# Editing a minibinder against a bacterial sugar transporter

The target is a sugar transporter from a Deltaproteobacteria bacterium, possibly just one domain of it: MAPADPRHDRLPRGLLRTPARGSSGRRVGPRNGLPYRIHVGDTLDVRFYSTPELNTKATVRSDGKISLELVGDIEAAAQTPEAFAKILGARYARELRNPTVTVVVQSFGGQVFVAGEVKRPTAISFAHGMTALQAIASAGGFRDTANLHGVVLMRVSNGEYRPHRLALNSAVTGKDLSSDLQLQPADVLYVPRTGIAEVNLIVDQYVKKVLPDLPYIPPIF

The starting design is a 63-residue minibinder: SPDKNYTPEELIERAKERIKERLEKLRDEGGFKGPDGEPDYKLMEFIYIVALPYFKYKLAQQQ

Computed backbone of the complex, before any changes:
Amino acid sequence: MAPADPRHDRLPRGLLRTPARGSSGRRVGPRNGLPYRIHVGDTLDVRFYSTPELNTKATVRSDGKISLELVGDIEAAAQTPEAFAKILGARYARELRNPTVTVVVQSFGGQVFVAGEVKRPTAISFAHGMTALQAIASAGGFRDTANLHGVVLMRVSNGEYRPHRLALNSAVTGKDLSSDLQLQPADVLYVPRTGIAEVNLIVDQYVKKVLPDLPYIPPIF
Amino acid sequence: SPDKNYTPEELIERAKERIKERLEKLRDEGGFKGPDGEPDYKLMEFIYIVALPYFKYKLAQQQ
Repeated sequence: MAPADPRHDRLPRGLLRTPARGSSGRRVGPRNGLPYRIHVGDTLDVRFYSTPELNTKATVRSDGKISLELVGDIEAAAQTPEAFAKILGARYARELRNPTVTVVVQSFGGQVFVAGEVKRPTAISFAHGMTALQAIASAGGFRDTANLHGVVLMRVSNGEYRPHRLALNSAVTGKDLSSDLQLQPADVLYVPRTGIAEVNLIVDQYVKKVLPDLPYIPPIF
Repeated sequence: SPDKNYTPEELIERAKERIKERLEKLRDEGGFKGPDGEPDYKLMEFIYIVALPYFKYKLAQQQ
């Protein structure tokens, strides 16, 4: 199963601090981490209090659904585990008396990708609570040509493409950790080289220019 | 329409080619220039890495 510190891999020394785990191991204040939402490829442990023979582990399919006995295919992606458990309770109420369903994410199926001026550009296995610096450290850390001020996080949310500029220089020194955002599955980080300003705007323009239009596809299919 | 015969996998492969063609065209028109005046191939790779999964996401939303 997971190593002794599964939610926080050891990071390269001298390159990255571990901001998400504060002194107490607990976050305080209003900036708690984002609630986890189930992603394609996650393995869910679904448990039924009164009907343990239905307990099962299921992987979220590429269409975002899982297959369960009695109720069939149910949309799991984009739900929190708590919301999904409530959905299951409602669906099983026609089959079971007093269904109490618990959903735990047993393993994450998602990845984040780190590109640009890092030593080992690669896909990083996602873990809930992972931050941008932790992902970059897992990619070997910044190269000496890296622009730590202009790191770009590309995230798709609600069908919208959202570039974020992360000024990670202050986070690396520990002076200001606010730019060291928590990642979500499928996030992509780009570390530009020095000498290029406003890379997030340039990236946004280029992605828009290369992406095939949706009308190109729907009338055909 | 002839395109109703394409599977999702075939649509993805066609999108890969289209994105590559558009990246190469933009490069040839002077895009992606780094500080040395040469194309920033790492930036081009990043654009591809972002665009393709986003296209896959959009395609999945139509089904």

The site is largely hydrophobic. Target strands supply F113, M154, Y161, V188 and Y190, while a neighbouring helix supplies V203, Y206, V207 and V210 before running into a loop at L211 and P212. The binder's first helix lies against that helix and loop, and its second reaches across to the strands.

Nothing here is measured in a lab: every structure and outcome is a computer prediction. Each trial edits the incumbent, the best design so far, and is compared with it.

## 1. Position 50

Binder V50, on the second helix, sits among target M154, Y161, V188 and V207. Does V to D at position 50 push predicted affinity up or down?

Down, by a long way, and the edit is dropped. The variant has no reliable placement on the target. The likely reason is that aspartate must shed its water to enter this greasy patch, with no positive partner to repay the cost.

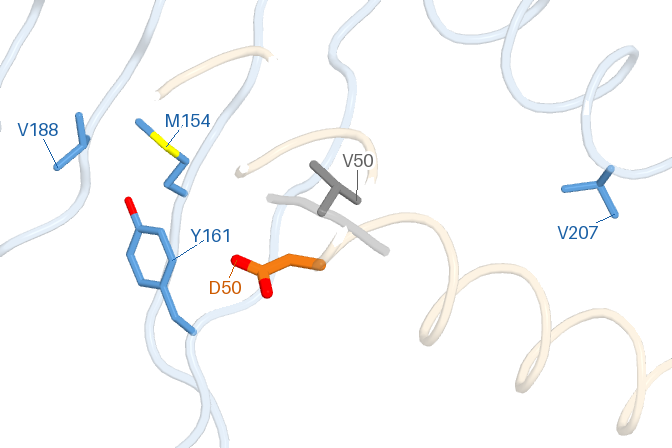
V to D at position 50, with the old side chain gray, the new one orange, and target M154, Y161, V188 and V207 blue. In every panel, a dashed line is a polar contact in that particular model; the text counts only contacts that most of the models share.

## 2. Position 22

On the first helix, binder R22 rests against target V210 and hydrogen bonds to the backbone of L211. With R to E at position 22, would binding suffer?

Yes, it is predicted to suffer badly, so R22 stays. No trustworthy complex emerges. Backbone carbonyls at the end of the target helix probably welcome a hydrogen bond donor, and glutamate offers only acceptors and a negative charge.

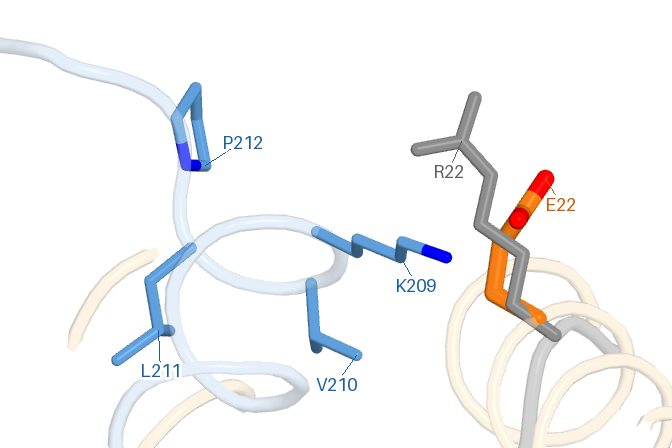
R to E at position 22, beside target K209, V210, L211 and P212.

## 3. Position 3

Binder D3 lies in the opening loop, with no lasting target contact. What does D to K at position 3 do to affinity?

Nothing discernible in the prediction, and the incumbent stands. Elsewhere, the backbone of binder L43 gains a hydrogen bond to target Y190. The lysine itself finds no steady partner, which may be why reversing the charge matters so little.

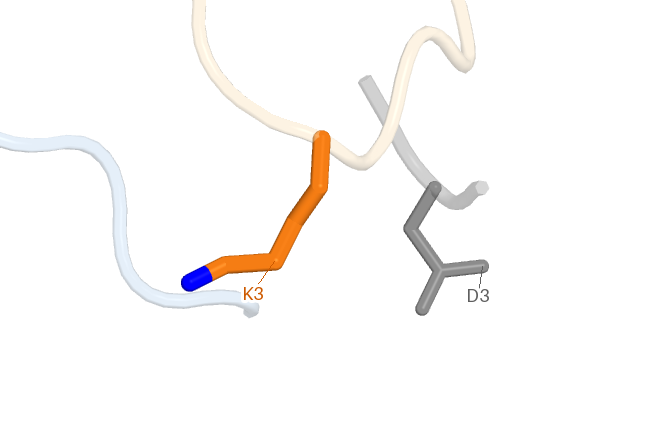
D to K at position 3, with the old binder laid onto the new pose and no target residue near enough to draw.

## 4. Position 32

In the loop between the helices, binder F32 leans on target Y206 and also hydrogen bonds to it through the backbone. Which way does F to V at position 32 move affinity?

Predicted affinity falls, so F32 is retained. The variant's position on the target is uncertain, but valine is short and branches close to the backbone, so it plausibly cannot reach across the tyrosine ring.

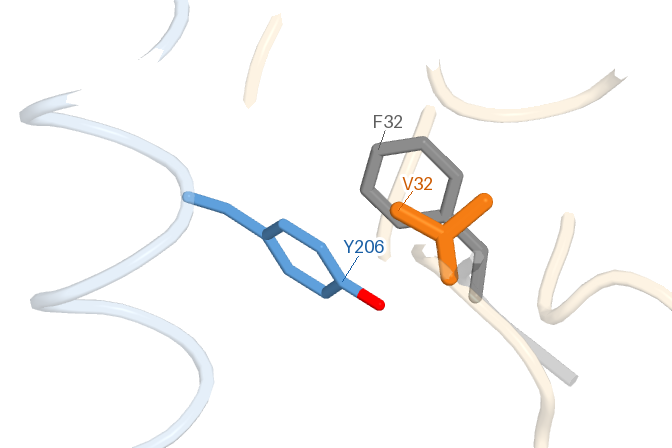
F to V at position 32 near target Y206, with the variant laid onto the earlier design's pose.

## 5. Position 3 again

Binder D3 still has no stable partner on the target. Would D to R at position 3 weaken binding?

No, binding is expected to hold steady, and D3 remains. The arginine only grazes target Y216, probably too fleeting a touch to add anything.

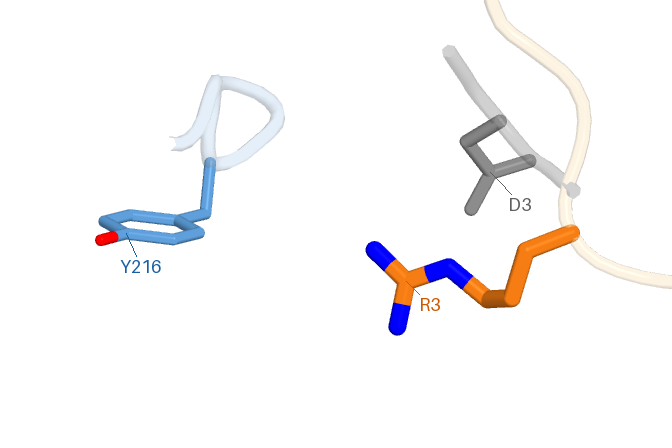
D to R at position 3 near target Y216, with the old binder laid onto the new pose.

## 6. Position 51

Binder A51, on the second helix, just brushes target V210 and L211. How does A to F at position 51 affect affinity?

Computed affinity drops sharply, and the alanine stays. The prediction no longer settles on a convincing complex. A light contact need not mean there is room to spare, and a phenyl ring here probably wedges the two proteins apart.

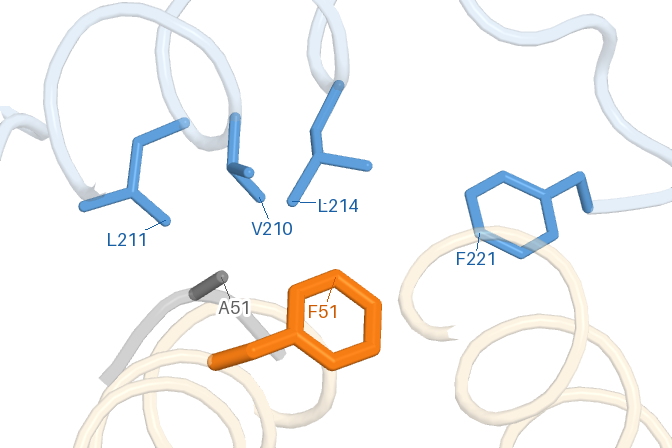
A to F at position 51, with target V210, L211, L214 and F221.

## 7. Position 46

Binder F46 extends from the second helix to target M154, V188, Y190 and V203. Does F to W at position 46 raise affinity or lower it?

It greatly lowers predicted affinity and is discarded. There is no dependable structure to inspect, but the pocket between the target's strands and helix may fit phenylalanine too closely to accept tryptophan's larger ring system and polar NH.

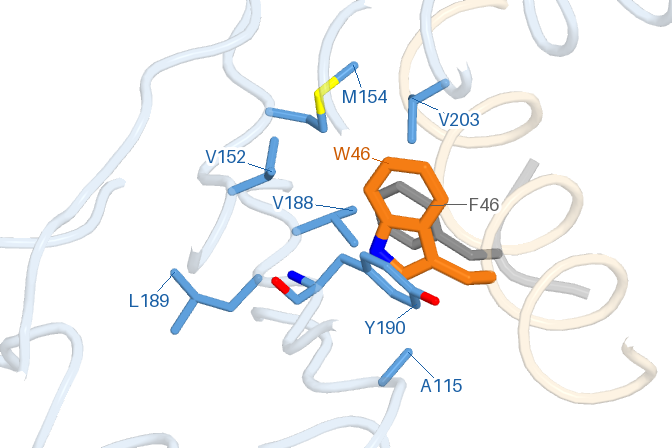
F to W at position 46, among target residues including V152, M154, V188, Y190 and V203.

## 8. Position 57

Late in the second helix, binder Y57 touches target V156 and G159, hydrogen bonding to the glycine's backbone. Would binding suffer from Y to I at position 57?

No, modelled binding improves, and this variant becomes the incumbent. I57 nestles against target G159 and Y161. Binder L11 now meets target I217, and binder Y54 gains a hydrogen bond to E160 and contact with V207. Meanwhile, binder D40 loses its salt bridge to target R193, and binder V50 loses touch with V188. A more compact hydrophobic side chain may let the binder settle differently, spreading the benefit beyond the edited position.

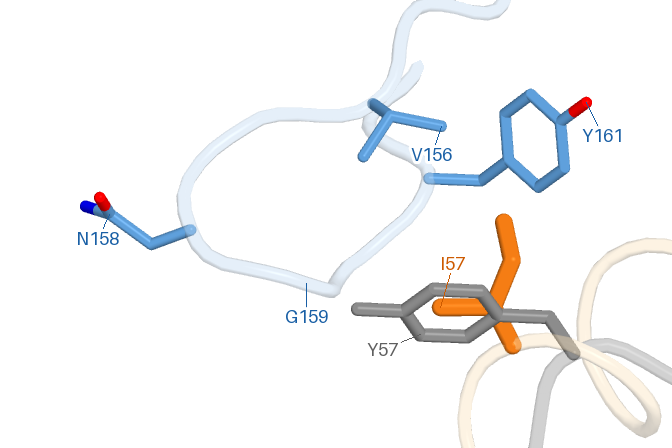
Y to I at position 57, beside target V156, N158, G159 and Y161.

## 9. Positions 47 and 53

In the second helix, binder I47 contacts target V203, Y206 and V207, while binder P53 scarcely reaches Y161. What is the joint effect of I to V at position 47 and P to N at position 53?

Predicted affinity increases, and both edits carry forward. V47 keeps target Y206 and V207 but gives up V203, and N53 lies against target F113 and Y161. Binder I49 gains contact with F113 and V188, and binder V50 recovers V188. The losses are binder L26 against target Y206, binder P35 against G195, and binder D36's salt bridge to R193.

Proline lacks the backbone NH that a helix normally uses, so replacing it may help seat this helix on the strands. This trial alone cannot divide the credit.

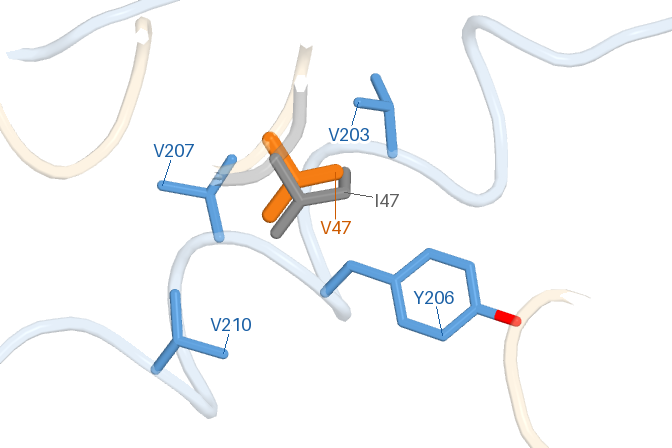
I to V at position 47, with target V203, Y206, V207 and V210.

## 10. Position 32 again

Binder F32 still holds target Y206 by side chain and backbone. Does F to L at position 32 send affinity up or down?

Neither, the prediction suggests, so the incumbent keeps F32. Leucine preserves both interactions, while binder Q62 picks up contact with target I217 and a hydrogen bond to the backbone of P215. Although valine's loss comes on an earlier incumbent, the comparison suggests that reach matters more here than an aromatic ring.

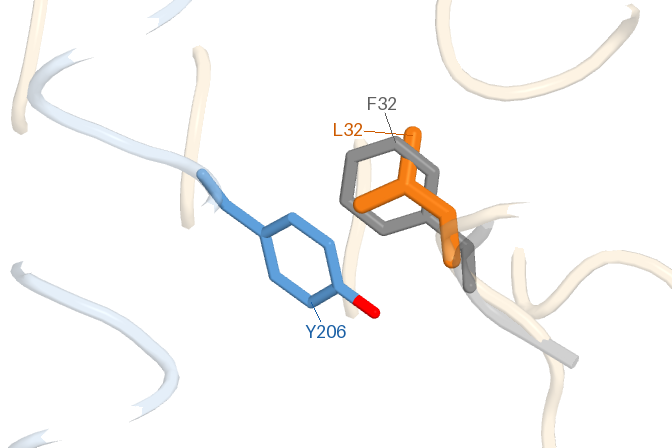
F to L at position 32, next to target Y206.

## 11. Position 22 again

Binder R22 continues to touch target V210 and hydrogen bond to the L211 backbone. Would R to N at position 22 hurt binding?

No, binding is predicted to strengthen, and N22 joins the incumbent. The asparagine stays against target V210 and hydrogen bonds to that residue's backbone instead. Positive charge therefore looks unnecessary. Arginine and asparagine can both donate a hydrogen bond, unlike glutamate, and the shorter asparagine probably sacrifices less flexibility in doing so.

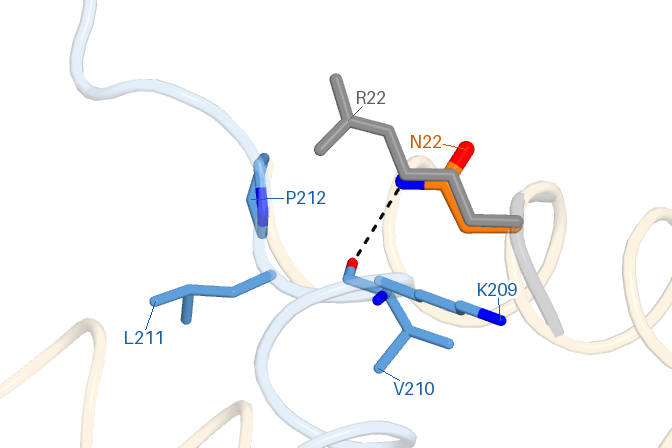
R to N at position 22, beside target K209, V210, L211 and P212.

## 12. Position 47 again

Binder V47 sits against target Y206 and V207. How does affinity respond to V to I at position 47, which restores the starting residue?

Computed affinity is essentially unchanged, and V47 stays. Isoleucine regains target V203 with no evident benefit. Since the two residues seem interchangeable in this incumbent, the gain in trial 9 probably comes from the edit at position 53.

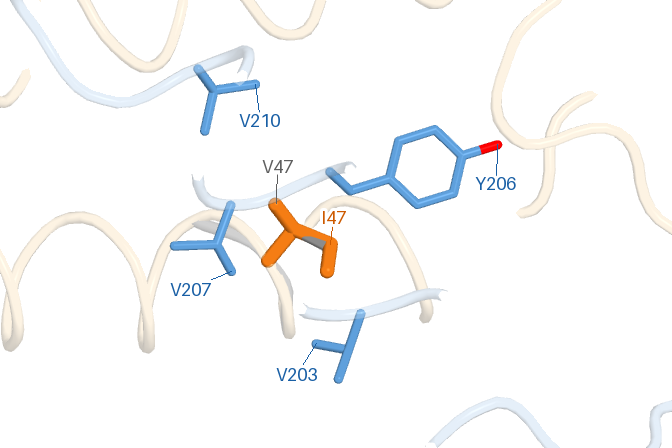
V to I at position 47, with target V203, Y206, V207 and V210.

## 13. Position 18

Binder R18, on the first helix, lies along target P212. Is affinity higher or lower after R to K at position 18?

It is predicted to be about the same, so R18 remains. Lysine meets P212 too, presumably because either residue offers a long hydrocarbon stem to the proline ring.

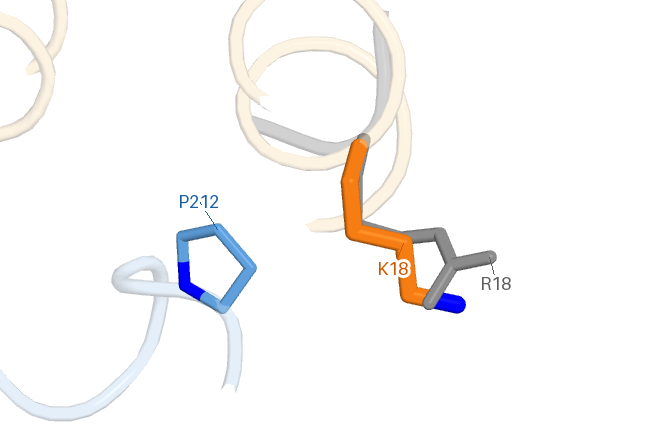
R to K at position 18, next to target P212.

## 14. Positions 19 and 40

Binder I19, on the first helix, presses against target V210 and P212, while binder D40, in the connecting loop, now only skims Y190 and I196. Would binding suffer with I to K at position 19 and D to G at position 40?

Yes, the predicted loss is large, and neither edit is kept. The binder cannot be placed with confidence. Lysine may be burying a charge in a hydrophobic contact, and glycine may loosen the approach to the second helix. Neither edit is tested alone, so the blame remains open.

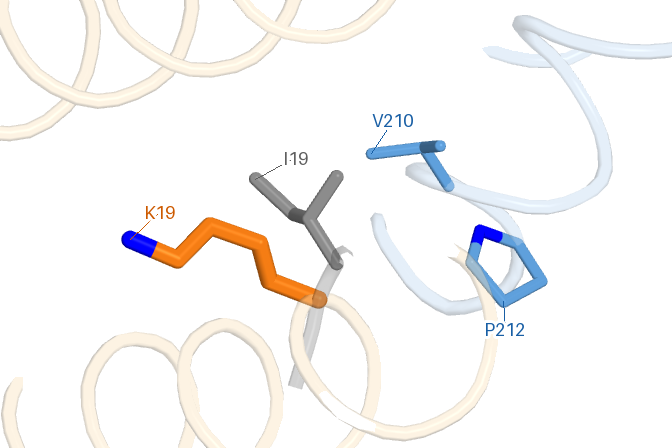
I to K at position 19, with target V210 and P212.

## 15. Position 54

On the second helix, binder Y54 contacts target E160, Y161 and L211, with a hydrogen bond to E160. What effect does Y to Q at position 54 have on affinity?

Predicted affinity rises, and the edit is kept. Glutamine retains those neighbours but hydrogen bonds to the backbone of target G159 and Y161, and binder P35 regains target G195. A slim amide, able to both donate and accept, probably suits this exposed backbone better than a bulky phenol.

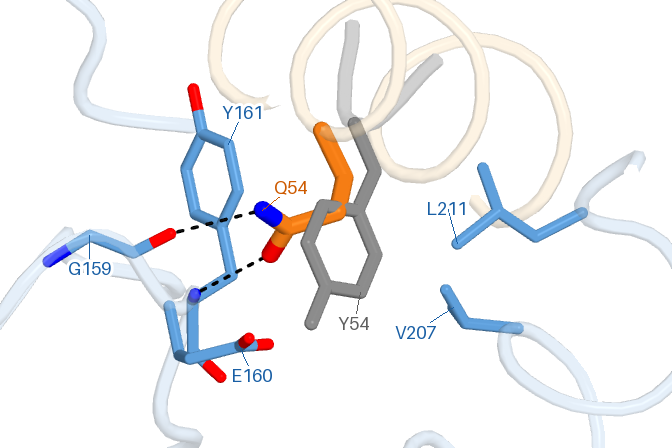
Y to Q at position 54, among target G159, E160, Y161, V207 and L211.

## What this target wants

The best design overall is: SPDKNYTPEELIERAKERIKENLEKLRDEGGFKGPDGEPDYKLMEFVYIVALNQFKIKLAQQQ

It carries R to N at position 22, I to V at position 47, P to N at position 53, Y to Q at position 54 and Y to I at position 57. Its interface is modelled with confidence, and it is predicted to bind far better than the starting design.

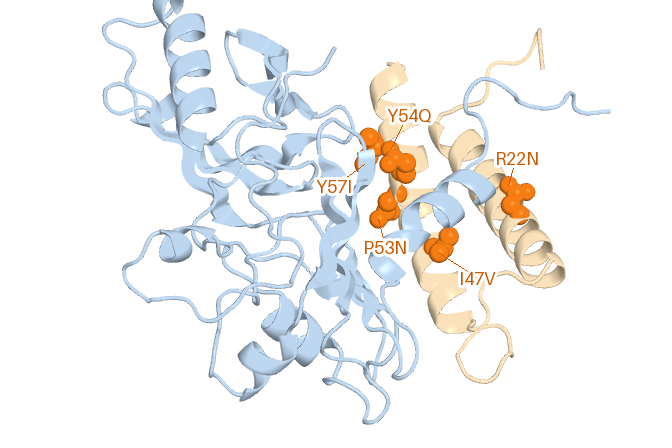
The final complex, with the target pale blue, the binder pale orange, and side chains that differ from the start as orange spheres.

The predictions favor a hydrophobic centre of closely fitted side chains. On the binder, that means phenylalanine at 46, valine at 50 and a small residue at 51, with either valine or isoleucine at 47. Position 32 needs the reach of phenylalanine or leucine to cover target Y206. Binder I19 also looks worth preserving, though that evidence comes from a paired edit.

Around this centre, they favor neutral amides where the target offers hydrogen bond partners: binder N22 for the V210 backbone, Q54 for the G159 and Y161 backbone, and probably N53, which hydrogen bonds to target Y161 in the final model. Isoleucine is preferred to tyrosine at binder position 57, while position 18 accepts arginine or lysine and position 3 tolerates either charge.

The predictions argue against negative charge at binder positions 22 and 50, extra bulk at 46 and 51, and a side chain as short as valine at 32.